Antibody substitutions against bacterial phosphoribosyl-AMP cyclohydrolase

Target sequence: MENIKINNLKYDSNGLIPTVVQERETKEILMVAYSNKESLEMTIKNKFGYFWSRSKNKLWKKGETSGNLLKLFNIYTDCDNDTLIFEVELQGSAACHTGSRSCFFKKIEE

Starting antibody Fv: VH: QVQLQESGAELVRPGASVKLSCKASGYTVTDYFMNWVKQRPGQGLEWIGNIVPAPGIINYNQKFKDKATLTVDKSSNTAYIQLSSPTSEDSAVYYCTRKSSTPFYWGQGTTLTVSA VL: DIQLTQSPALMSASPGEKVTMTCSASSSIYDVYWYQQKPRSSPKPWIYLTSRLASGVPARFSGSGSGTSYSLTISSMEAEDAATYYCQQLYGAKLTFGGGTKLELK

Computed backbone of the complex, before any changes:
Amino acid sequence: MENIKINNLKYDSNGLIPTVVQERETKEILMVAYSNKESLEMTIKNKFGYFWSRSKNKLWKKGETSGNLLKLFNIYTDCDNDTLIFEVELQGSAACHTGSRSCFFKKIEE
Amino acid sequence: QVQLQESGAELVRPGASVKLSCKASGYTVTDYFMNWVKQRPGQGLEWIGNIVPAPGIINYNQKFKDKATLTVDKSSNTAYIQLSSPTSEDSAVYYCTRKSSTPFYWGQGTTLTVSA
Amino acid sequence: DIQLTQSPALMSASPGEKVTMTCSASSSIYDVYWYQQKPRSSPKPWIYLTSRLASGVPARFSGSGSGTSYSLTISSMEAEDAATYYCQQLYGAKLTFGGGTKLELK
Repeated sequence: MENIKINNLKYDSNGLIPTVVQERETKEILMVAYSNKESLEMTIKNKFGYFWSRSKNKLWKKGETSGNLLKLFNIYTDCDNDTLIFEVELQGSAACHTGSRSCFFKKIEE
Repeated sequence: QVQLQESGAELVRPGASVKLSCKASGYTVTDYFMNWVKQRPGQGLEWIGNIVPAPGIINYNQKFKDKATLTVDKSSNTAYIQLSSPTSEDSAVYYCTRKSSTPFYWGQGTTLTVSA
Repeated sequence: DIQLTQSPALMSASPGEKVTMTCSASSSIYDVYWYQQKPRSSPKPWIYLTSRLASGVPARFSGSGSGTSYSLTISSMEAEDAATYYCQQLYGAKLTFGGGTKLELK
């Protein structure tokens, strides 16, 4: 396993890195959000998912109000260091703000 | 391996506060919601509330908010439910339970009897 | 708060019969959990995430449903299946239980 430091990640021009959230046991893809350096440091420190809200331009702790917390187990990056996976255990019923377990519930049809 | 070990049966007089315990092993109790569930003899299951200390969240079923107080002791990895001013209506089995990615983990239950 | 209504409250079945019981939610939910409970015993996880069998649960059991309507089915009743069955849902971190269906051997 190759180990990569946070400072060696390739953030985009806005200081953001796309972050995939995967359930540890089932391997479901739960959601995708964005991290910056600060939210990633908070995630590592506290062992719960923090993200950067692009629309509100601020840090947010996933599940703080709803109870849908993301307990962190591991963080991986890809071959280009420009995308993250948070390997988590979903503490509540839903990763999606709509109440769905996963945000990926709409199938594209022709 | 996650296990939840509850305290032994309790017999209390009406009005004498009582505190029941749920000792967790195989994980850190402060990082997960610990739920408490009540079951009166011959009755169904009622959710009392839950607590997850690390993020500082406590939820109560409104029915129990003036009856139950949920706490956790990090050093002993143990969750507690305290029942104030017990009456005969509080005589029940009390379960602790925790969500997992698969089925919930359950304690074995603690029988509380509030004598007349 | 979401309410779960189980139907029927009481039912009987002979060995070999197909059994179906329901759990209805007051508003749309995404998954239910089912528990089997026998007298003087704690509830046992039976079905989780609507349709997945807990370890050791016989293959004659199945779960299905979506939205507000969920069911537990036994394809062929056996004497050991006589028990009370509870459905449970999770919304956020908050739990709700149904009132139970007592299944008796006829």

The site combines strand residues of the target, including E23, K71 and E89, with loops bearing F48, G67 to L69, Q91 to S93 and G99 to R101. The heavy chain meets the strands and the F48/L69 patch, while the light chain lies mainly against S93 and G99 to R101. Antibody residues are marked heavy or light and numbered sequentially along each chain; all others are the target's. Every structure and binding outcome here is a prediction from a modelled interface, not a measurement.

1. What does light Y30H do in CDR-L1, where tyrosine rests against target G99 and S100? The modelled interaction gets stronger. Histidine keeps those contacts and hydrogen-bonds to the backbone of both residues, probably because its shorter ring places polar atoms within reach. This mutant becomes the parent sequence.

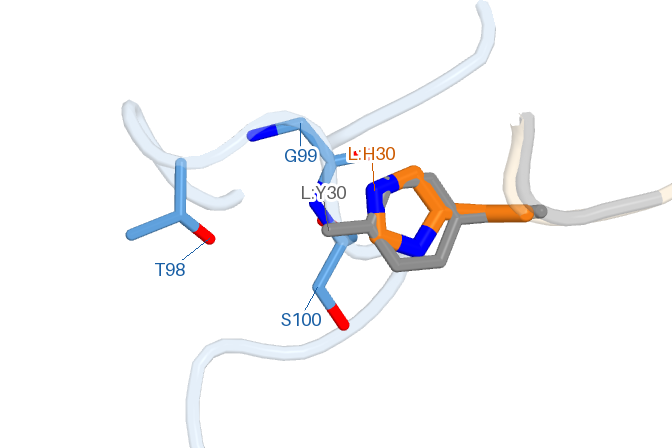
Light Y30H beside target G99 and S100, with the old side chain gray, the new one orange and target residues blue. Throughout, dashed lines are the polar contacts of just the one model drawn; the text goes by what most predictions agree on, which may be fewer bonds.

2. How do heavy A54H, P55F and T102R fare together? In CDR-H2, heavy A54 grazes target F48 and heavy P55 contacts F48 and L69; heavy T102 in CDR-H3 has no steady partner. Predicted binding is about unchanged. The histidine meets F48, the phenylalanine keeps proline's partners and the arginine forms a salt bridge with E25, yet the parent sequence stays.

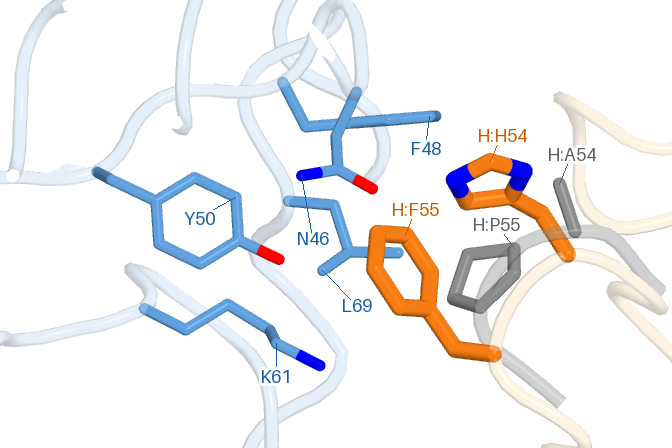
Heavy A54H and P55F near target F48, K61 and L69.

3. What if heavy A54H and P55F, by target F48 and L69, come with light H30N, replacing the histidine bonded to G99 and S100? This mutant is predicted to stabilize the complex, and all three substitutions carry forward. Both new rings lie against F48, and heavy F55 also reaches K61 and L69. Light N30 hydrogen-bonds to the backbone of S93 and G99. Bridging these loops may help, though no substitution is isolated.

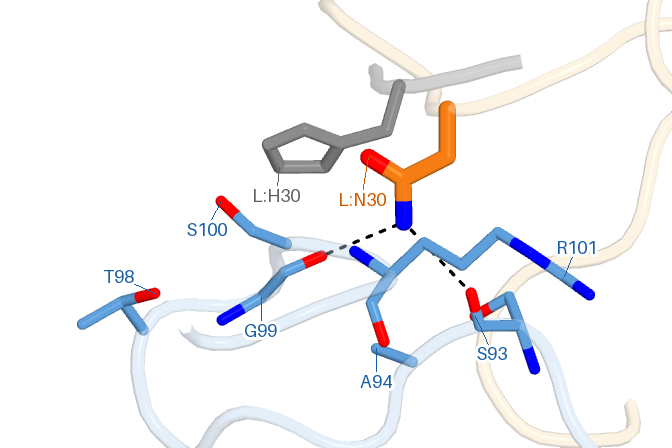
Light H30N among target S93, G99 and S100.

4. What follows from light N30V, L49F and A93M? Light N30 bonds to target S93 and G99, light L49 in CDR-L2 touches R101, and light A93 in CDR-L3 touches G67. The combination is predicted to weaken binding. Phenylalanine still meets R101 and methionine spreads over T65 to G67, but valine's side chain cannot hydrogen-bond, and light G92 loses its bonds to S93. Those losses plausibly outweigh the added contact.

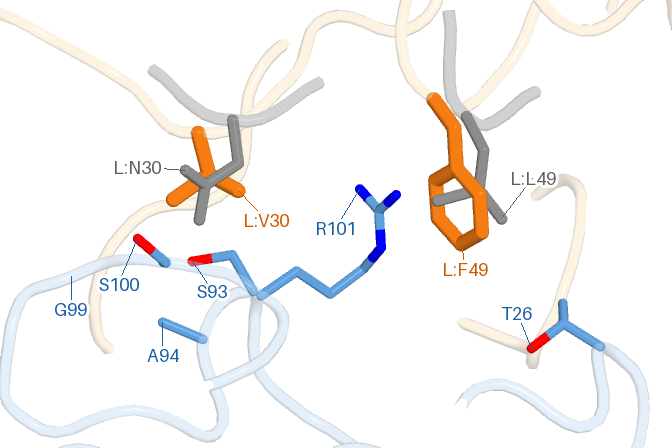
Light N30V and L49F near target S93, S100 and R101.

5. How does the complex respond to heavy I58L with light N30Y and L90M? Heavy I58 has no steady partner, light N30 bonds to the target backbone, and light L90 in CDR-L3 lies against G92 and S93. The modelled interaction gets weaker. Heavy L58 remains unengaged, and light M90 keeps leucine's partners while its backbone bonds to S93. The restored tyrosine lacks asparagine's hydrogen bonds, a likely cost.

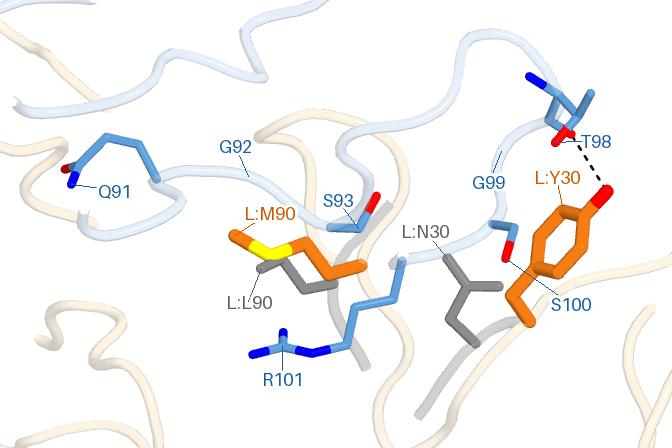
Light N30Y and L90M near target G92, S93, G99 and S100.

6. What about heavy Y32R and F55Y with light Y91H? Heavy Y32 in CDR-H1 touches target K71 and Q91 and hydrogen-bonds to E89, heavy F55 covers F48, K61 and L69, and light Y91 brushes S93. This set is predicted to destabilize the complex. Arginine pairs with E89 but brings positive charge close to K71, which may offset the gain. Heavy Y55 also loses K61, while light H91 stays peripheral.

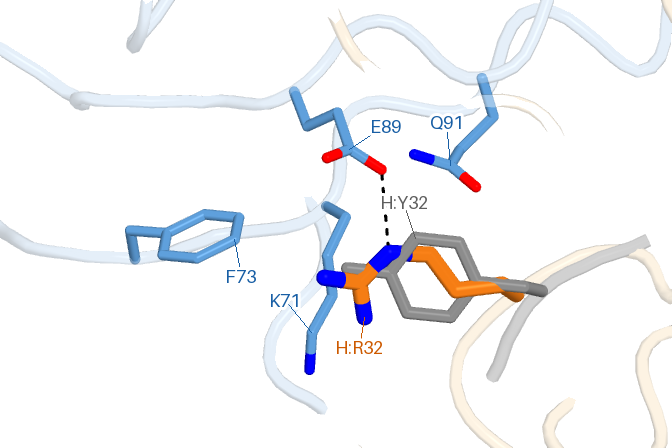
Heavy Y32R near target K71, E89 and Q91.

7. What happens with heavy D31Y, S100K and T102Y? Heavy D31 in CDR-H1 touches target F48 and forms a salt bridge with K71; in CDR-H3, heavy S100 and T102 only skim E89 and E25, respectively. The modelled interaction gets much weaker. Heavy Y102 reaches E23, T26 and R101, and heavy K100 finds no partner. The K71 salt bridge disappears, as do the bonds from heavy Y32 and R98 to E89, suggesting that this polar cluster matters greatly.

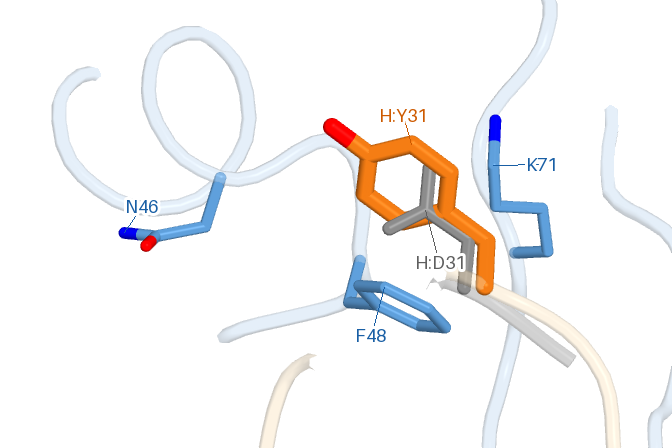
Heavy D31Y beside target F48 and K71.

8. Where do heavy F55V and light D31F and A93S lead? Heavy F55 spans target F48, K61 and L69, light D31 in CDR-L1 is at the edge of R101, and light A93 touches G67. The mutant is predicted to weaken binding. Light F31 gains S93 and R101, but light S93 makes only glancing contact and heavy V55 retains just L69. Valine is probably too short to cover the patch.

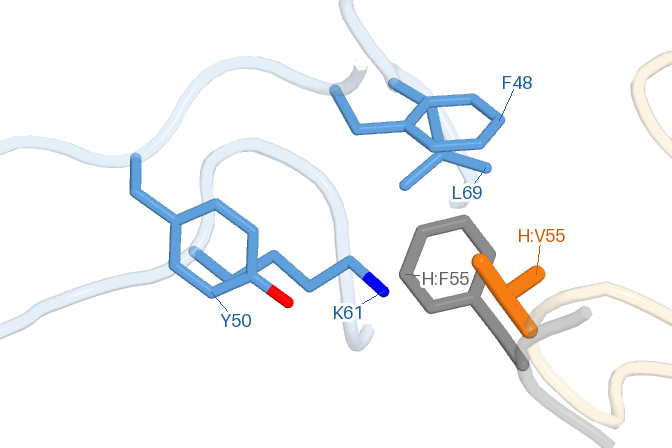
Heavy F55V near target F48, K61 and L69.

9. What is the effect of heavy S101H alone, where the CDR-H3 serine hydrogen-bonds to target E23 and E89 and touches E25? It is predicted to destabilize the complex. Histidine stays against E25 but loses the hydrogen bonds. A small hydroxyl side chain seems to fit between these glutamates better than a ring.

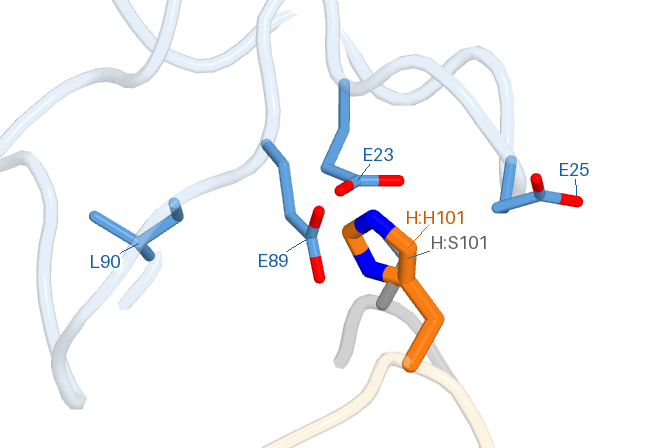
Heavy S101H among target E23, E25 and E89.

10. How do heavy D31A and S100Y compare with the aspartate paired to target K71 and the serine skimming E89? The modelled interaction gets weaker. Alanine keeps only F48, tyrosine adds no firm contact, and heavy Y32 loses its bond to E89. Both mutants lacking the aspartate fare poorly, which points to its salt bridge, although both also alter heavy S100.

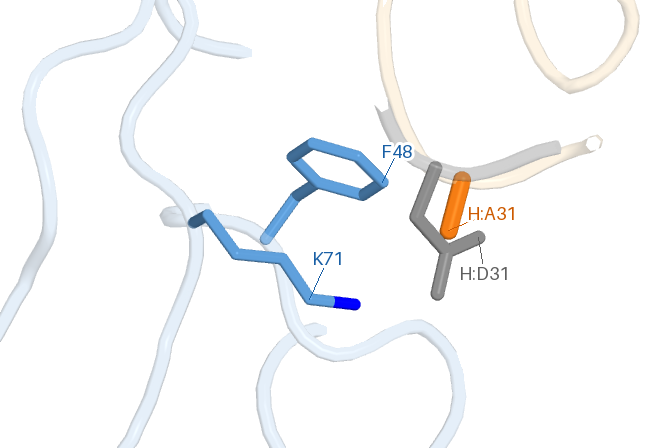
Heavy D31A near target F48 and K71.

11. What comes of heavy Y32S and F33L with light G92V? Heavy Y32 engages target K71, E89 and Q91, heavy F33 lies on G67 and L69, and light G92 in CDR-L3 bonds to S93 through its backbone. Together they are predicted to weaken binding sharply. The model finds no reliable placement for the antibody, so new contacts cannot be read. Losing aromatic rings or glycine's flexibility could be responsible.

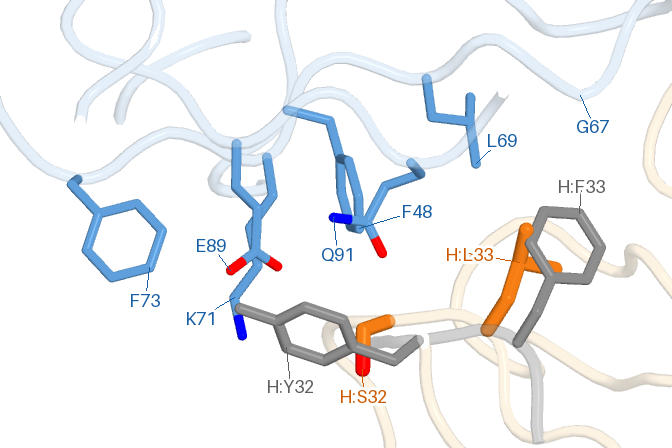
Heavy Y32S and F33L, with target G67, L69, K71 and E89.

12. What does heavy T102R do by itself, given that threonine only grazes target E25? The modelled interaction stays about the same, and the substitution is not kept. Arginine again forms a salt bridge with E25. The cost of stripping water from both charges may cancel the attraction.

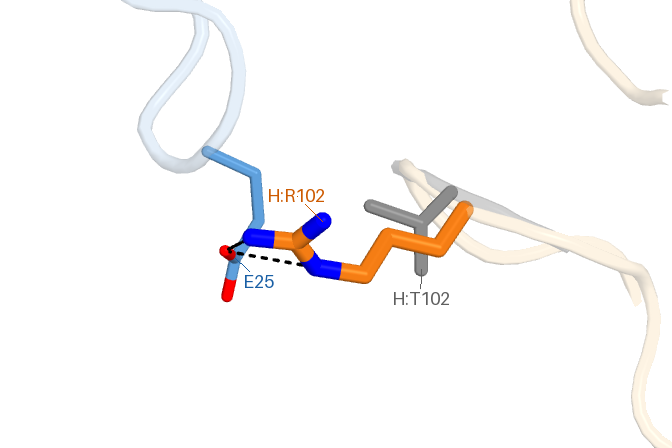
Heavy T102R beside target E25.

13. How do heavy F33Y and P53A fare with light Y91S? Heavy F33 in CDR-H1 rests on target G67 and L69, heavy P53 has no steady partner, and light Y91 brushes S93. The mutant is predicted to strengthen binding and becomes the parent sequence. Tyrosine keeps the ring contacts, touches Q91 and hydrogen-bonds to the G67 backbone. That offers a plausible explanation, though the other substitutions, which add no contacts, could act through loop shape.

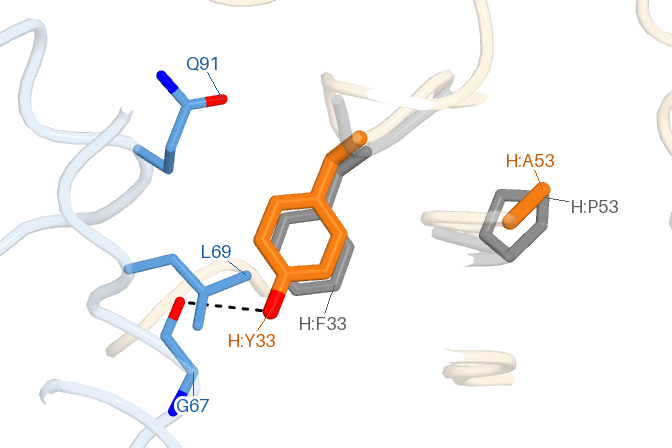
Heavy F33Y and P53A near target G67, L69 and Q91.

14. What if heavy V52M, in CDR-H2 where valine scarcely reaches target L69, accompanies heavy T102R, where threonine has no steady partner? The pair is predicted to stabilize the complex, and both carry forward. Methionine settles against F48 and L69, and arginine pairs with E25. Since arginine alone changed little in an earlier parent sequence, the longer hydrophobic side chain is the likelier contributor.

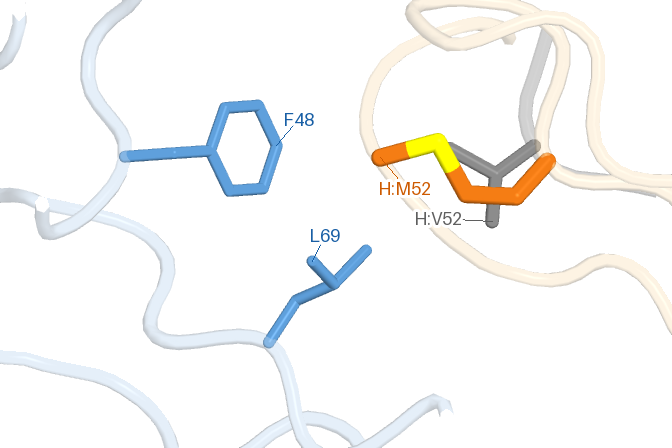
Heavy V52M beside target F48 and L69.

15. What results from heavy Y32P and light L49Y? Heavy Y32 engages target K71, E89 and Q91, while light L49 lies at the fringe of T26 and R101. The modelled interaction gets weaker. The new tyrosine touches R101, but proline loses the E89 bond and hardly reaches K71 or Q91. Neighbouring heavy Y33 also loses its packing against G67, so CDR-H1 may have shifted.

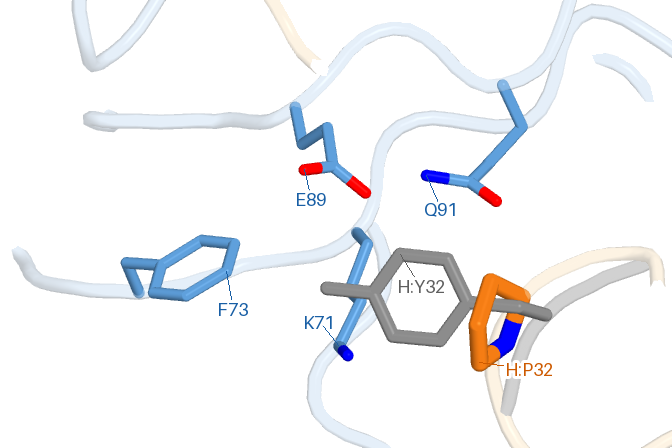
Heavy Y32P near target K71, E89 and Q91.

16. What does light L90W do where leucine sits against target G92? It is predicted to destabilize the complex severely. Tryptophan touches G92 and S93 and bonds to S93 through its backbone, but the backbone-to-backbone bond from light G92 to S93 is lost. Heavy Y32 also leaves K71, and heavy K99 leaves Q91. The bulky ring probably disturbs the fit of both chains.

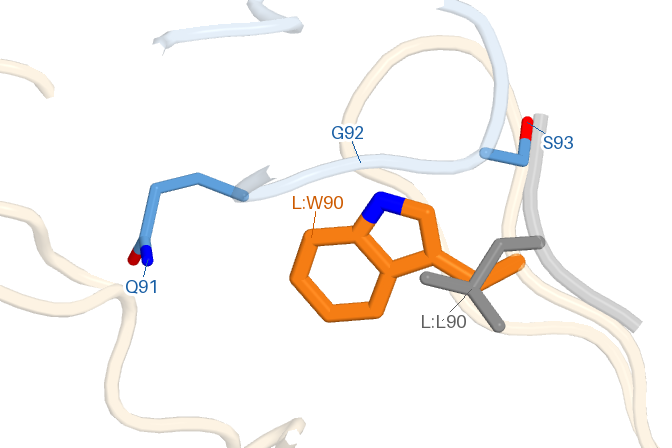
Light L90W beside target Q91, G92 and S93.

The best design is mutant 14, carrying heavy F33Y, V52M, P53A, A54H, P55F and T102R with light Y30N and Y91S. Its modelled interface is confident, and it is predicted to bind far more strongly than the starting antibody.

Final sequence: VH: QVQLQESGAELVRPGASVKLSCKASGYTVTDYYMNWVKQRPGQGLEWIGNIMAHFGIINYNQKFKDKATLTVDKSSNTAYIQLSSPTSEDSAVYYCTRKSSRPFYWGQGTTLTVSA VL: DIQLTQSPALMSASPGEKVTMTCSASSSINDVYWYQQKPRSSPKPWIYLTSRLASGVPARFSGSGSGTSYSLTISSMEAEDAATYYCQQLSGAKLTFGGGTKLELK

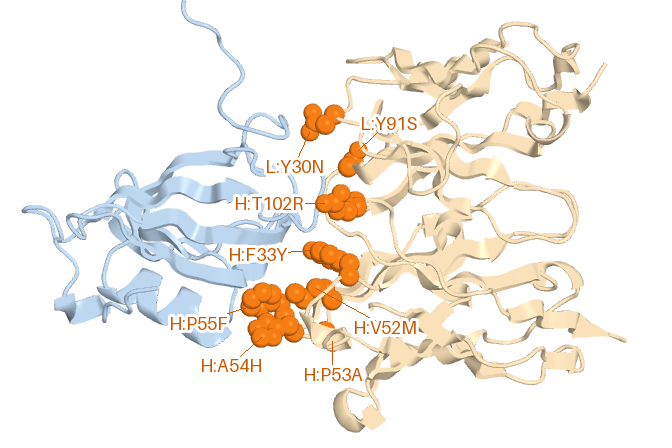
The final complex, with the target pale blue, the antibody pale orange and side chains that differ from the start as orange spheres.

Against this target, the predictions favor keeping a polar core: acidic heavy D31 facing K71, heavy Y32 and R98 bonded to E89, and small heavy S101 bonded to E23. They favor covering the target's F48/L69 patch with methionine and rings at heavy 52, 54 and 55, although the rings were never tested alone. Near the target's loops, they favor side chains that hydrogen-bond to backbone, with heavy Y33 at G67 and light N30 at S93 and G99. Light L90 and G92 are best retained beside target G92 and S93, while the salt bridge from heavy R102 to E25 appears optional. The predictions argue against bulky rings at heavy 101 or light 90, positive charge beside target K71, and trading established hydrogen bonds for extra surface contact.